Scientist: What surface does this antibody Fv cover?

Colleague: A patch of helices and loops on the bacterial ferric uptake regulation protein, mixing charged and hydrophobic side chains. All structures and binding effects here are computed predictions, not laboratory measurements.

Scientist: The target sequence is: MLDQDEQSLHSRFTDFEKFCRKKGLKMTHQRLEIYRELLTSSDHPTVEALFLRVRKRIPTISLDTVYRTLALLEEAGMTNRIQTSEGLTRFESDYGVHHHLTCKKCQKIEDFIWESFDTMLLPPELEAWGTIQTRNIVAEGICKDCLKKEKK

The starting binder is: VH: EVQLVQSGAEVKKPGSSVKVSCKASGGNSNLYAISWVRQAPGQGLEWMGGINTIIDSTNYAQKFQGRVTITADESTSTAYMELSSLRSEDTAVYYCARSLGKGYWDRFGFYSWGQGTLVTVSS VL: NFMLTQPHSVSESPGKTVTISCTRSSGSIRRSYVYWYQQRPGSAPTTVIYRNSNRPSGVPDRFSGSIDSSSNSASLTISGLKTEDEADYYCQSQDGSLNVGVFGGGTKLTVL

Co-folded model of the target and the binder:
Amino acid sequence: MLDQDEQSLHSRFTDFEKFCRKKGLKMTHQRLEIYRELLTSSDHPTVEALFLRVRKRIPTISLDTVYRTLALLEEAGMTNRIQTSEGLTRFESDYGVHHHLTCKKCQKIEDFIWESFDTMLLPPELEAWGTIQTRNIVAEGICKDCLKKEKK
Amino acid sequence: EVQLVQSGAEVKKPGSSVKVSCKASGGNSNLYAISWVRQAPGQGLEWMGGINTIIDSTNYAQKFQGRVTITADESTSTAYMELSSLRSEDTAVYYCARSLGKGYWDRFGFYSWGQGTLVTVSS
Amino acid sequence: NFMLTQPHSVSESPGKTVTISCTRSSGSIRRSYVYWYQQRPGSAPTTVIYRNSNRPSGVPDRFSGSIDSSSNSASLTISGLKTEDEADYYCQSQDGSLNVGVFGGGTKLTVL
Repeated sequence: MLDQDEQSLHSRFTDFEKFCRKKGLKMTHQRLEIYRELLTSSDHPTVEALFLRVRKRIPTISLDTVYRTLALLEEAGMTNRIQTSEGLTRFESDYGVHHHLTCKKCQKIEDFIWESFDTMLLPPELEAWGTIQTRNIVAEGICKDCLKKEKK
Repeated sequence: EVQLVQSGAEVKKPGSSVKVSCKASGGNSNLYAISWVRQAPGQGLEWMGGINTIIDSTNYAQKFQGRVTITADESTSTAYMELSSLRSEDTAVYYCARSLGKGYWDRFGFYSWGQGTLVTVSS
Repeated sequence: NFMLTQPHSVSESPGKTVTISCTRSSGSIRRSYVYWYQQRPGSAPTTVIYRNSNRPSGVPDRFSGSIDSSSNSASLTISGLKTEDEADYYCQSQDGSLNVGVFGGGTKLTVL
């Protein structure tokens, strides 16, 4: 597990600022605080969870601002969107290529690495579609803890 | 599997420039973050610089600042390294290397390596 | 802004275990991931450990990586040594504050 420090956070904010400038956008205090909250959240928050956490520091923030900032971060490769069949999209800070296990009972999300999937050849018919830039596994089921609880 | 294929060996005179290419092909051919690493004869690996193609940001080792230019063309999945004002001590094998992914924590760790390009600087 | 120090050479007999160290001169070894590369004579490097302890596909499980915060170092351990493991090994990490890569000096492994 990596130790985050002030210089690591500063470097990440600098990268986000460079991306915003490339897009003709300003790095506002609201955008910076949303990114800070994402970087310090390890529980795969929803947009609403992030909004409520940021609102404690910026009472005037809108949910739309959080959505738009997350879209910018995703375009910049600084957040990953986690899709689940249960409807609510979750987000995480970027910490490398990985995949997700989601429990359908408790909604807990766990990360895992699968290098052979990351590097395997895709079916040939997908090459005609275009350039595939990313692929991720979201596996859904019932975690061990929830299975134990269902027995009694 | 992703392959990084570099341009062929070059012989250059002192004071000239060299531009080495690195094309990603097969599998996931995105560049993400490409670094250039050189190795002089009998010496270790030396990081020269890199480009993060997502944010279009370059970083160079201080030793090469002002002499090296790293660029990328996403449409051809090709990165380039140009080293100017060549000297005999720039004789080395130049490698490109690609990160595992596009994230902050992956971009300076290398997963795929090019075959290397020998650049010989002699009069 | 920091250096990674490796022993210049190590040697050990086939079937035995060797550990190659990689010590960070300043700042915690835990501030960045450590990568390990193998380079056989006349060949390009290949990655044998990524993100401290993970093995790429095709790398035998006798290769392992670890981090020791108390000595501020990373280690590459190769068990069941084979003659084909004879190579140069480099550790590498990043300086996140300067956005630069940092290589260790390399270790020549001889299998006697």

Colleague: H: and L: mark heavy and light chain residues; unprefixed residues are the target's. Numbering runs sequentially along each chain. Each round modifies the baseline, the best design so far.

Scientist: Do H:L100V, H:Y111H and L:R31F improve recognition of the target?

Colleague: No, predicted recognition worsens, so the baseline stays. Originally, H:Leu100 rests against Val97, H:Tyr111 hydrogen-bonds to Glu115, and L:Arg31 forms a salt bridge with Asp5. Phenylalanine cannot keep that charge pairing, but the variant's placement is too uncertain to establish a cause.

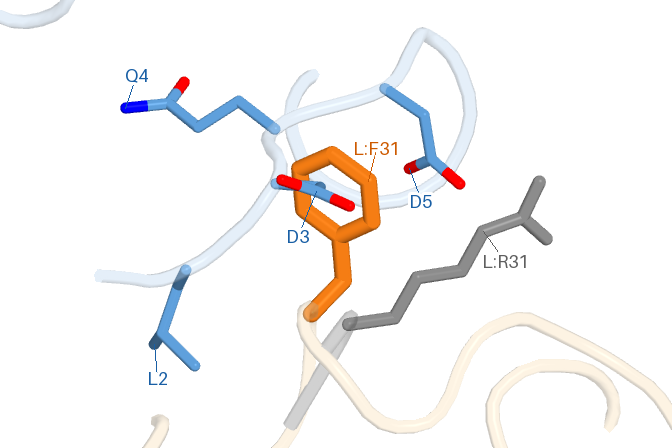
L:R31F overlaid on the earlier pose near Leu2, Asp3, Gln4 and Asp5, with the old side chain gray, the new orange and target residues blue. Only one of the repeated predictions is pictured each time, with dashes for its possible hydrogen bonds; the discussion ignores those that don't recur across predictions.

Scientist: Does H:G103N weaken the interaction?

Colleague: No, the modelled interaction tightens greatly, and this becomes the baseline. In CDR-H3, glycine grazes Gly77 and Asp94; asparagine grazes Gly77 and Asn80. The binder repositions, bringing H:Ile55 against Ala76 and Met78, although H:Tyr104 loses its backbone bond to Asp94. Replacing flexible glycine may help by shaping the loop.

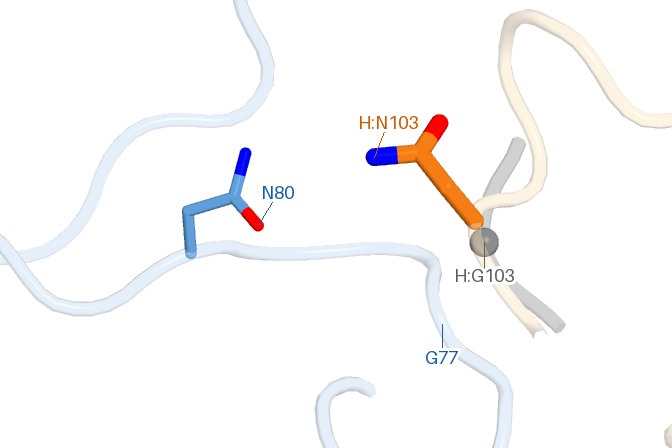
H:G103N near Gly77 and Asn80, with the old binder overlaid on the new pose.

Scientist: How's binding affected by H:N30D, H:N52D and L:R30G?

Colleague: Positively, the prediction says, and all three carry forward. Neither heavy position holds a steady contact, before or after. In CDR-L1, L:Arg30 gives up Val97, Ile113 and salt bridges to Glu115 and Asp118, while glycine only skims Gly96 and Val97. Elsewhere, H:Trp105 gains packing against Leu39. The contacts don't clearly explain the improvement.

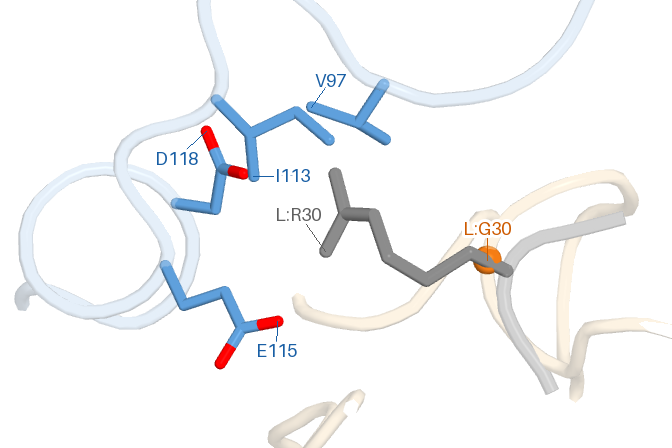
L:R30G with Val97, Ile113, Glu115 and Asp118.

Scientist: Does L:V100I tend to improve or spoil binding?

Colleague: It seems to do neither in the model, so the baseline stands. Neither valine nor the slightly larger isoleucine steadily engages the target from this CDR-L3 position.

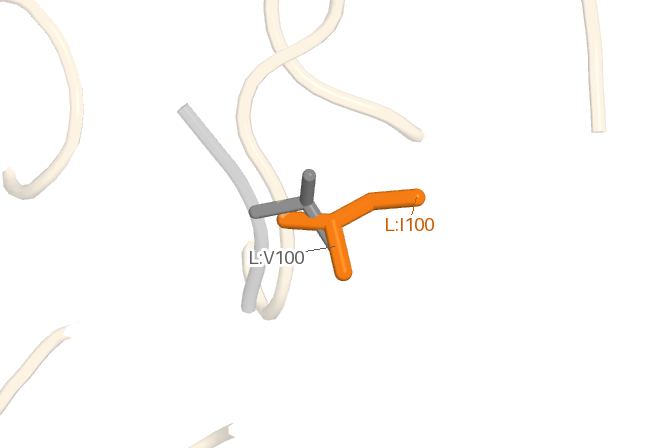
L:V100I, with no target residue close enough to draw.

Scientist: How does binding shift, if at all, with H:Y104R?

Colleague: Predicted binding shifts sharply downward, so tyrosine stays. This CDR-H3 residue lies against Arg12, Asp15 and Met78, hydrogen-bonds to Asp15, and pairs backbones with Gly77. Arginine may suit that space poorly, though the variant cannot be placed reliably.

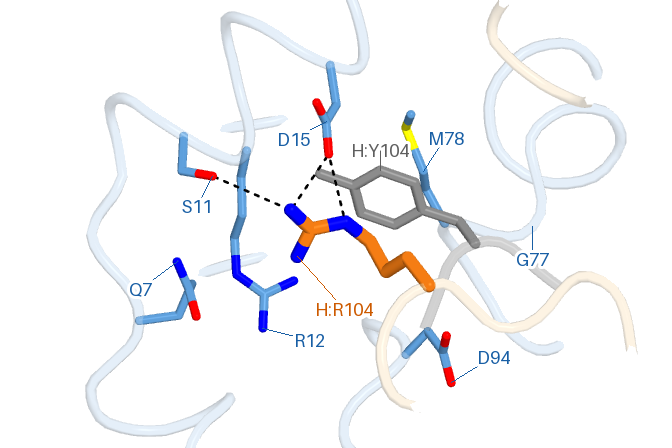
H:Y104R with Arg12, Asp15, Gly77 and Met78.

Scientist: Do L:S32G, L:G96S and L:V100I confer improved recognition?

Colleague: No, computed recognition worsens, and none is kept. L:Ser32's faint touch on Tyr95 disappears, and L:Ile100 makes no steady contact. In CDR-L3, L:Gly96 makes backbone hydrogen bonds to Ser8 and Arg12, whereas serine merely brushes Arg12. Losing those bonds may matter in this combination.

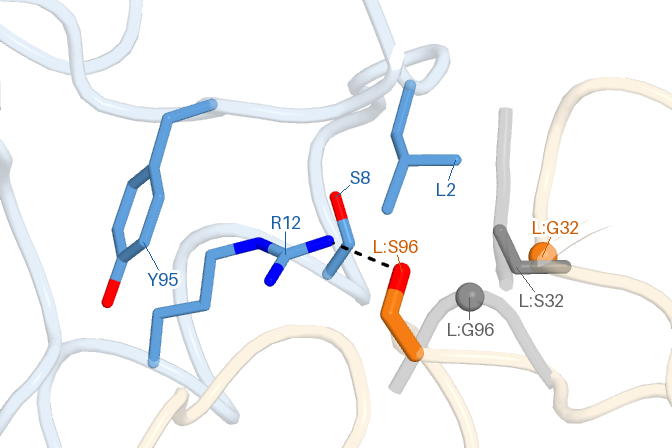
L:G96S and L:S32G with Leu2, Ser8, Arg12 and Tyr95.

Scientist: Does H:N28S weaken the interaction?

Colleague: No, the predicted interaction is essentially unaffected, and the baseline holds. This CDR-H1 position has no lasting target contact with either side chain.

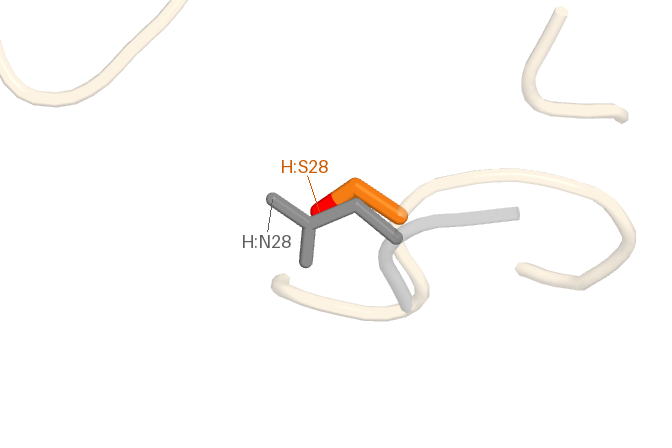
H:N28S, with no target residue within drawing range.

Scientist: How's binding affected by L:R31W, L:S53Y and L:L98D?

Colleague: Negatively, in the model, so they are dropped. Tryptophan trades L:Arg31's backbone bond to Tyr95 for packing against Asp3. In CDR-L2, tyrosine lies against Val97, Asp118 and Thr119 but lacks L:Ser53's hydrogen bonds to Asp118 and Arg135. Aspartate loses L:Leu98's packing against Arg12 and Tyr95. Any of these losses could contribute.

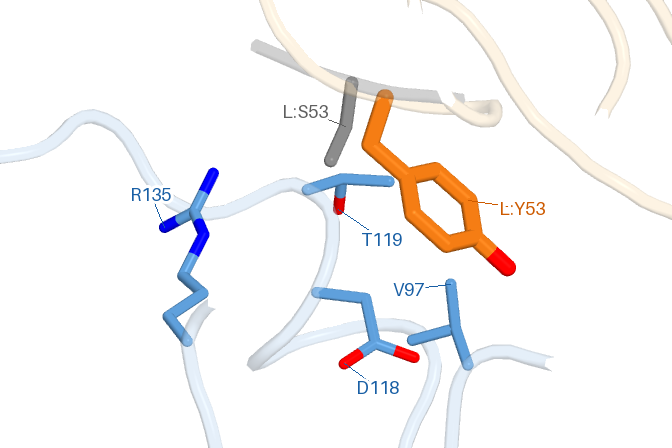
L:S53Y with Val97, Asp118, Thr119 and Arg135.

Scientist: Do H:L100N, L:S32F and L:Q94Y tend to improve or spoil binding?

Colleague: They are predicted to spoil it, leaving the baseline unchanged. H:Leu100's packing against Gln133 fades with asparagine. L:Phe32 meets Tyr95 more fully than serine, and L:Tyr94 just reaches Arg12, where glutamine has no steady contact. However, H:Trp105 loses its hold on Met78, which may outweigh those gains.

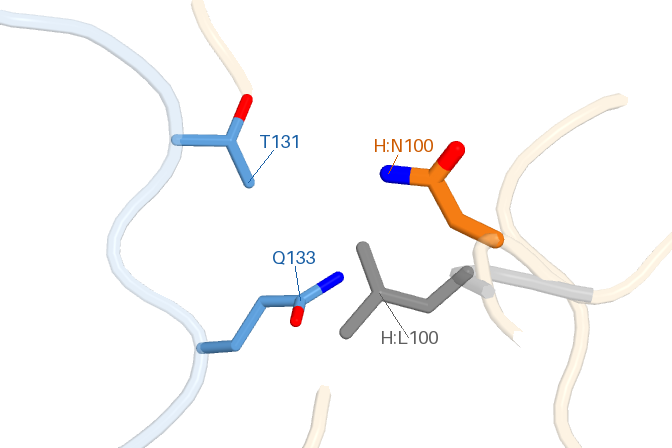
H:L100N with Thr131 and Gln133.

Scientist: How does binding shift with H:I54V, H:N103D and L:G96S?

Colleague: Downward, by prediction, so none carries forward. In CDR-H2, valine keeps H:Ile54's contact with Ala76 but loses its backbone bond to Lys22. H:Asp103 still grazes Gly77 but not Asn80, and L:Ser96 retains the bond to Arg12 but not Ser8. The lost bonds may count, though this round isolates no substitution.

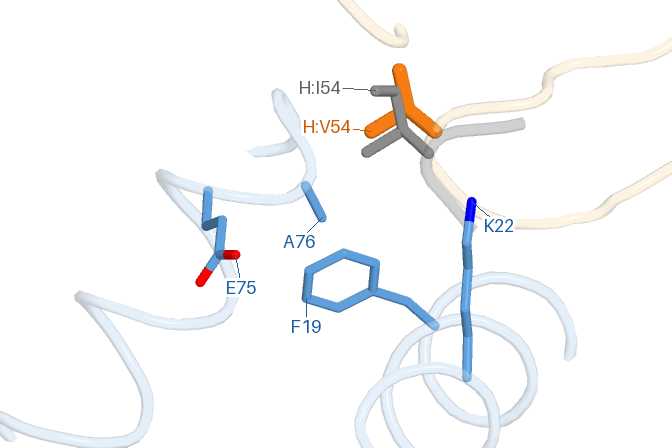
H:I54V with Phe19, Lys22, Glu75 and Ala76.

Scientist: Do H:N28S, L:Q94Y and L:G96S confer improved recognition?

Colleague: Yes, predicted recognition improves, and all three join the baseline. The binder settles differently: L:Ser96 bonds to Ser8 through its side chain and Ser11 through its backbone, replacing glycine's bonds to Ser8 and Arg12. L:Tyr94 brushes Leu2, H:Ser28 remains unengaged, and new hydrogen bonds reach Asp3 and Tyr95. Both light substitutions also appear in losing rounds, so the benefit probably depends on the combination.

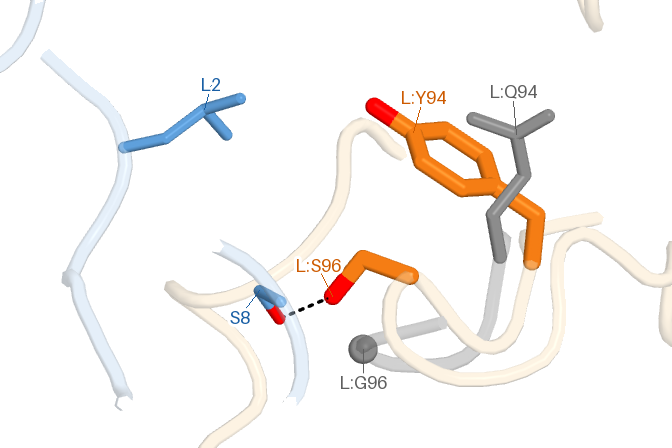
L:G96S and L:Q94Y near Leu2 and Ser8, with the old binder overlaid on the new pose.

Scientist: Do H:W105N, L:G30S and L:S96D weaken the interaction?

Colleague: Yes, the modelled interaction weakens, so the baseline stays. H:Trp105 nestles among Arg12, Leu39, Ser93, Asp94 and Tyr95 and bonds to Met78's backbone. Asparagine offers hydrogen bonds to Arg12 and Ser93, probably a poor exchange for that broad ring. But L:Ser30 also loses glycine's backbone pairing with Asp3, and L:Asp96 keeps Ser8 while losing Ser11, so the cause may be shared.

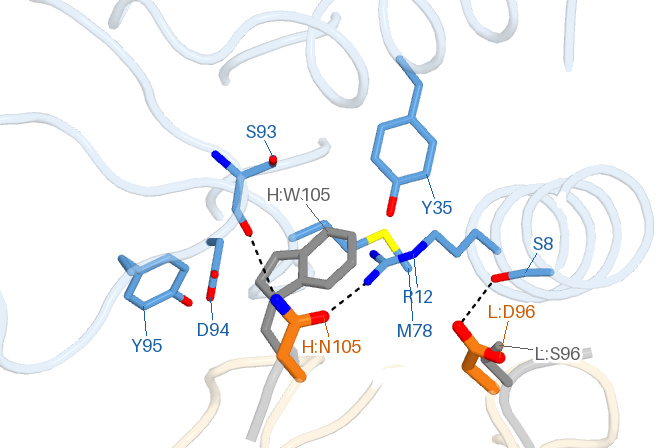
H:W105N and L:S96D with Ser8, Arg12, Met78, Ser93 and Tyr95.

Scientist: How's binding affected by H:Y104R on this baseline?

Colleague: Very negatively, the model predicts, so tyrosine remains. Arginine forms a salt bridge with Asp15 and bonds to Ser11 and Asp94, but gives up Gly77 and Met78 and puts positive charge beside Arg12. Repulsion and lost aromatic packing plausibly outweigh the new bonds.

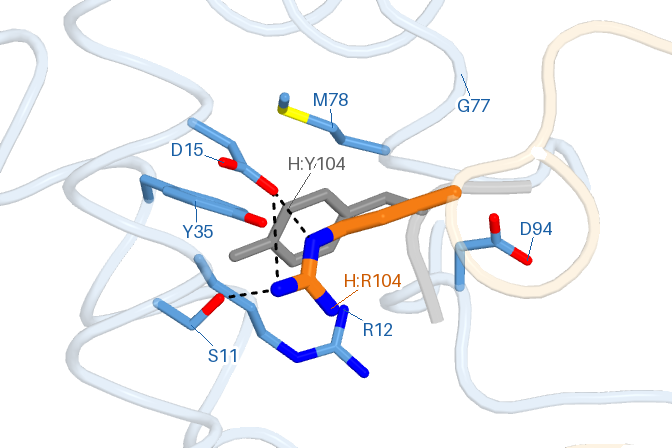
H:Y104R with Ser11, Arg12, Asp15, Met78 and Asp94.

Scientist: Do H:I55H, L:P56T and L:S57N tend to improve or spoil binding?

Colleague: They spoil predicted binding severely and are discarded. Histidine keeps H:Ile55's partners, Asp15 and Phe19, and adds Ala76 and Met78. Both CDR-L2 positions lose faint contact with Thr119, with L:Asn57 grazing Glu127 instead. The binder moves, breaking CDR-H2 hydrogen bonds to Lys18 and Lys22, which may cost more than histidine adds.

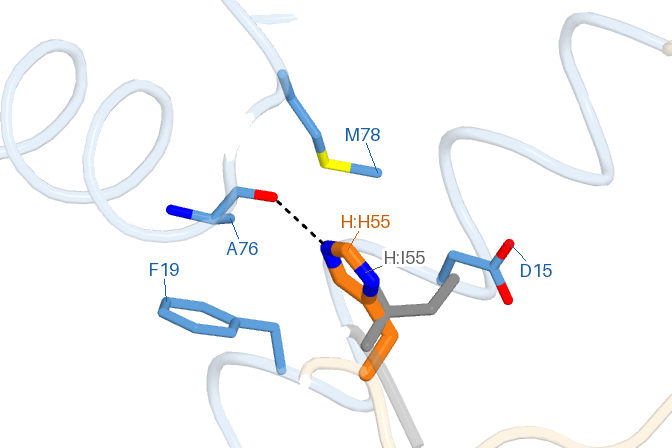
H:I55H with Asp15, Phe19, Ala76 and Met78.

Scientist: Which design comes out best overall?

Colleague: The one carrying H:N28S, H:N30D, H:N52D, H:G103N, L:R30G, L:Q94Y and L:G96S. Its predicted binding is far better than the start's, and its interface is confidently modelled.

Its sequence is: VH: EVQLVQSGAEVKKPGSSVKVSCKASGGSSDLYAISWVRQAPGQGLEWMGGIDTIIDSTNYAQKFQGRVTITADESTSTAYMELSSLRSEDTAVYYCARSLGKNYWDRFGFYSWGQGTLVTVSS VL: NFMLTQPHSVSESPGKTVTISCTRSSGSIGRSYVYWYQQRPGSAPTTVIYRNSNRPSGVPDRFSGSIDSSSNSASLTISGLKTEDEADYYCQSYDSSLNVGVFGGGTKLTVL

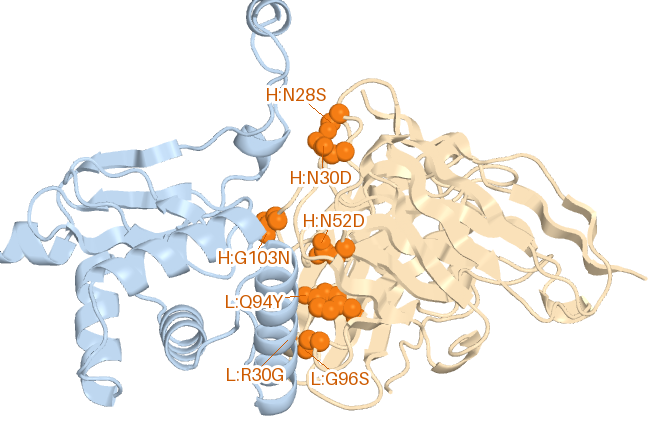
The final complex, with the target pale blue, the binder pale orange and side chains that differ from the start as orange spheres.

Scientist: What does this target want from a binder?

Colleague: The predictions favor an aromatic CDR-H3, with H:Tyr104 against Arg12, Asp15 and Met78, and H:Trp105 reaching Leu39 and Tyr95. Beside them they favor H:Asn103 over glycine, the only gain traced to a single substitution.

Around that core, the favored design sets hydrophobic H:Ile54 and H:Ile55 against Ala76 and Phe19, with CDR-H2 hydrogen bonds to Lys18 and Lys22. Small L:Gly30 and L:Ser96 bond to the target's N-terminal stretch, with the serine favored in a combination that includes L:Tyr94. Positive H:Arg107, L:Arg31, L:Arg51 and L:Arg55 pair with Asp15, Asp5, Asp94 and Glu115, respectively.

The predictions argue against arginine in place of H:Tyr104 and, less certainly because other substitutions accompany them, against shrinking H:Trp105 or replacing the CDR-H2 isoleucines. Extra contacts at one position are no sure gain when their neighbors lose hold.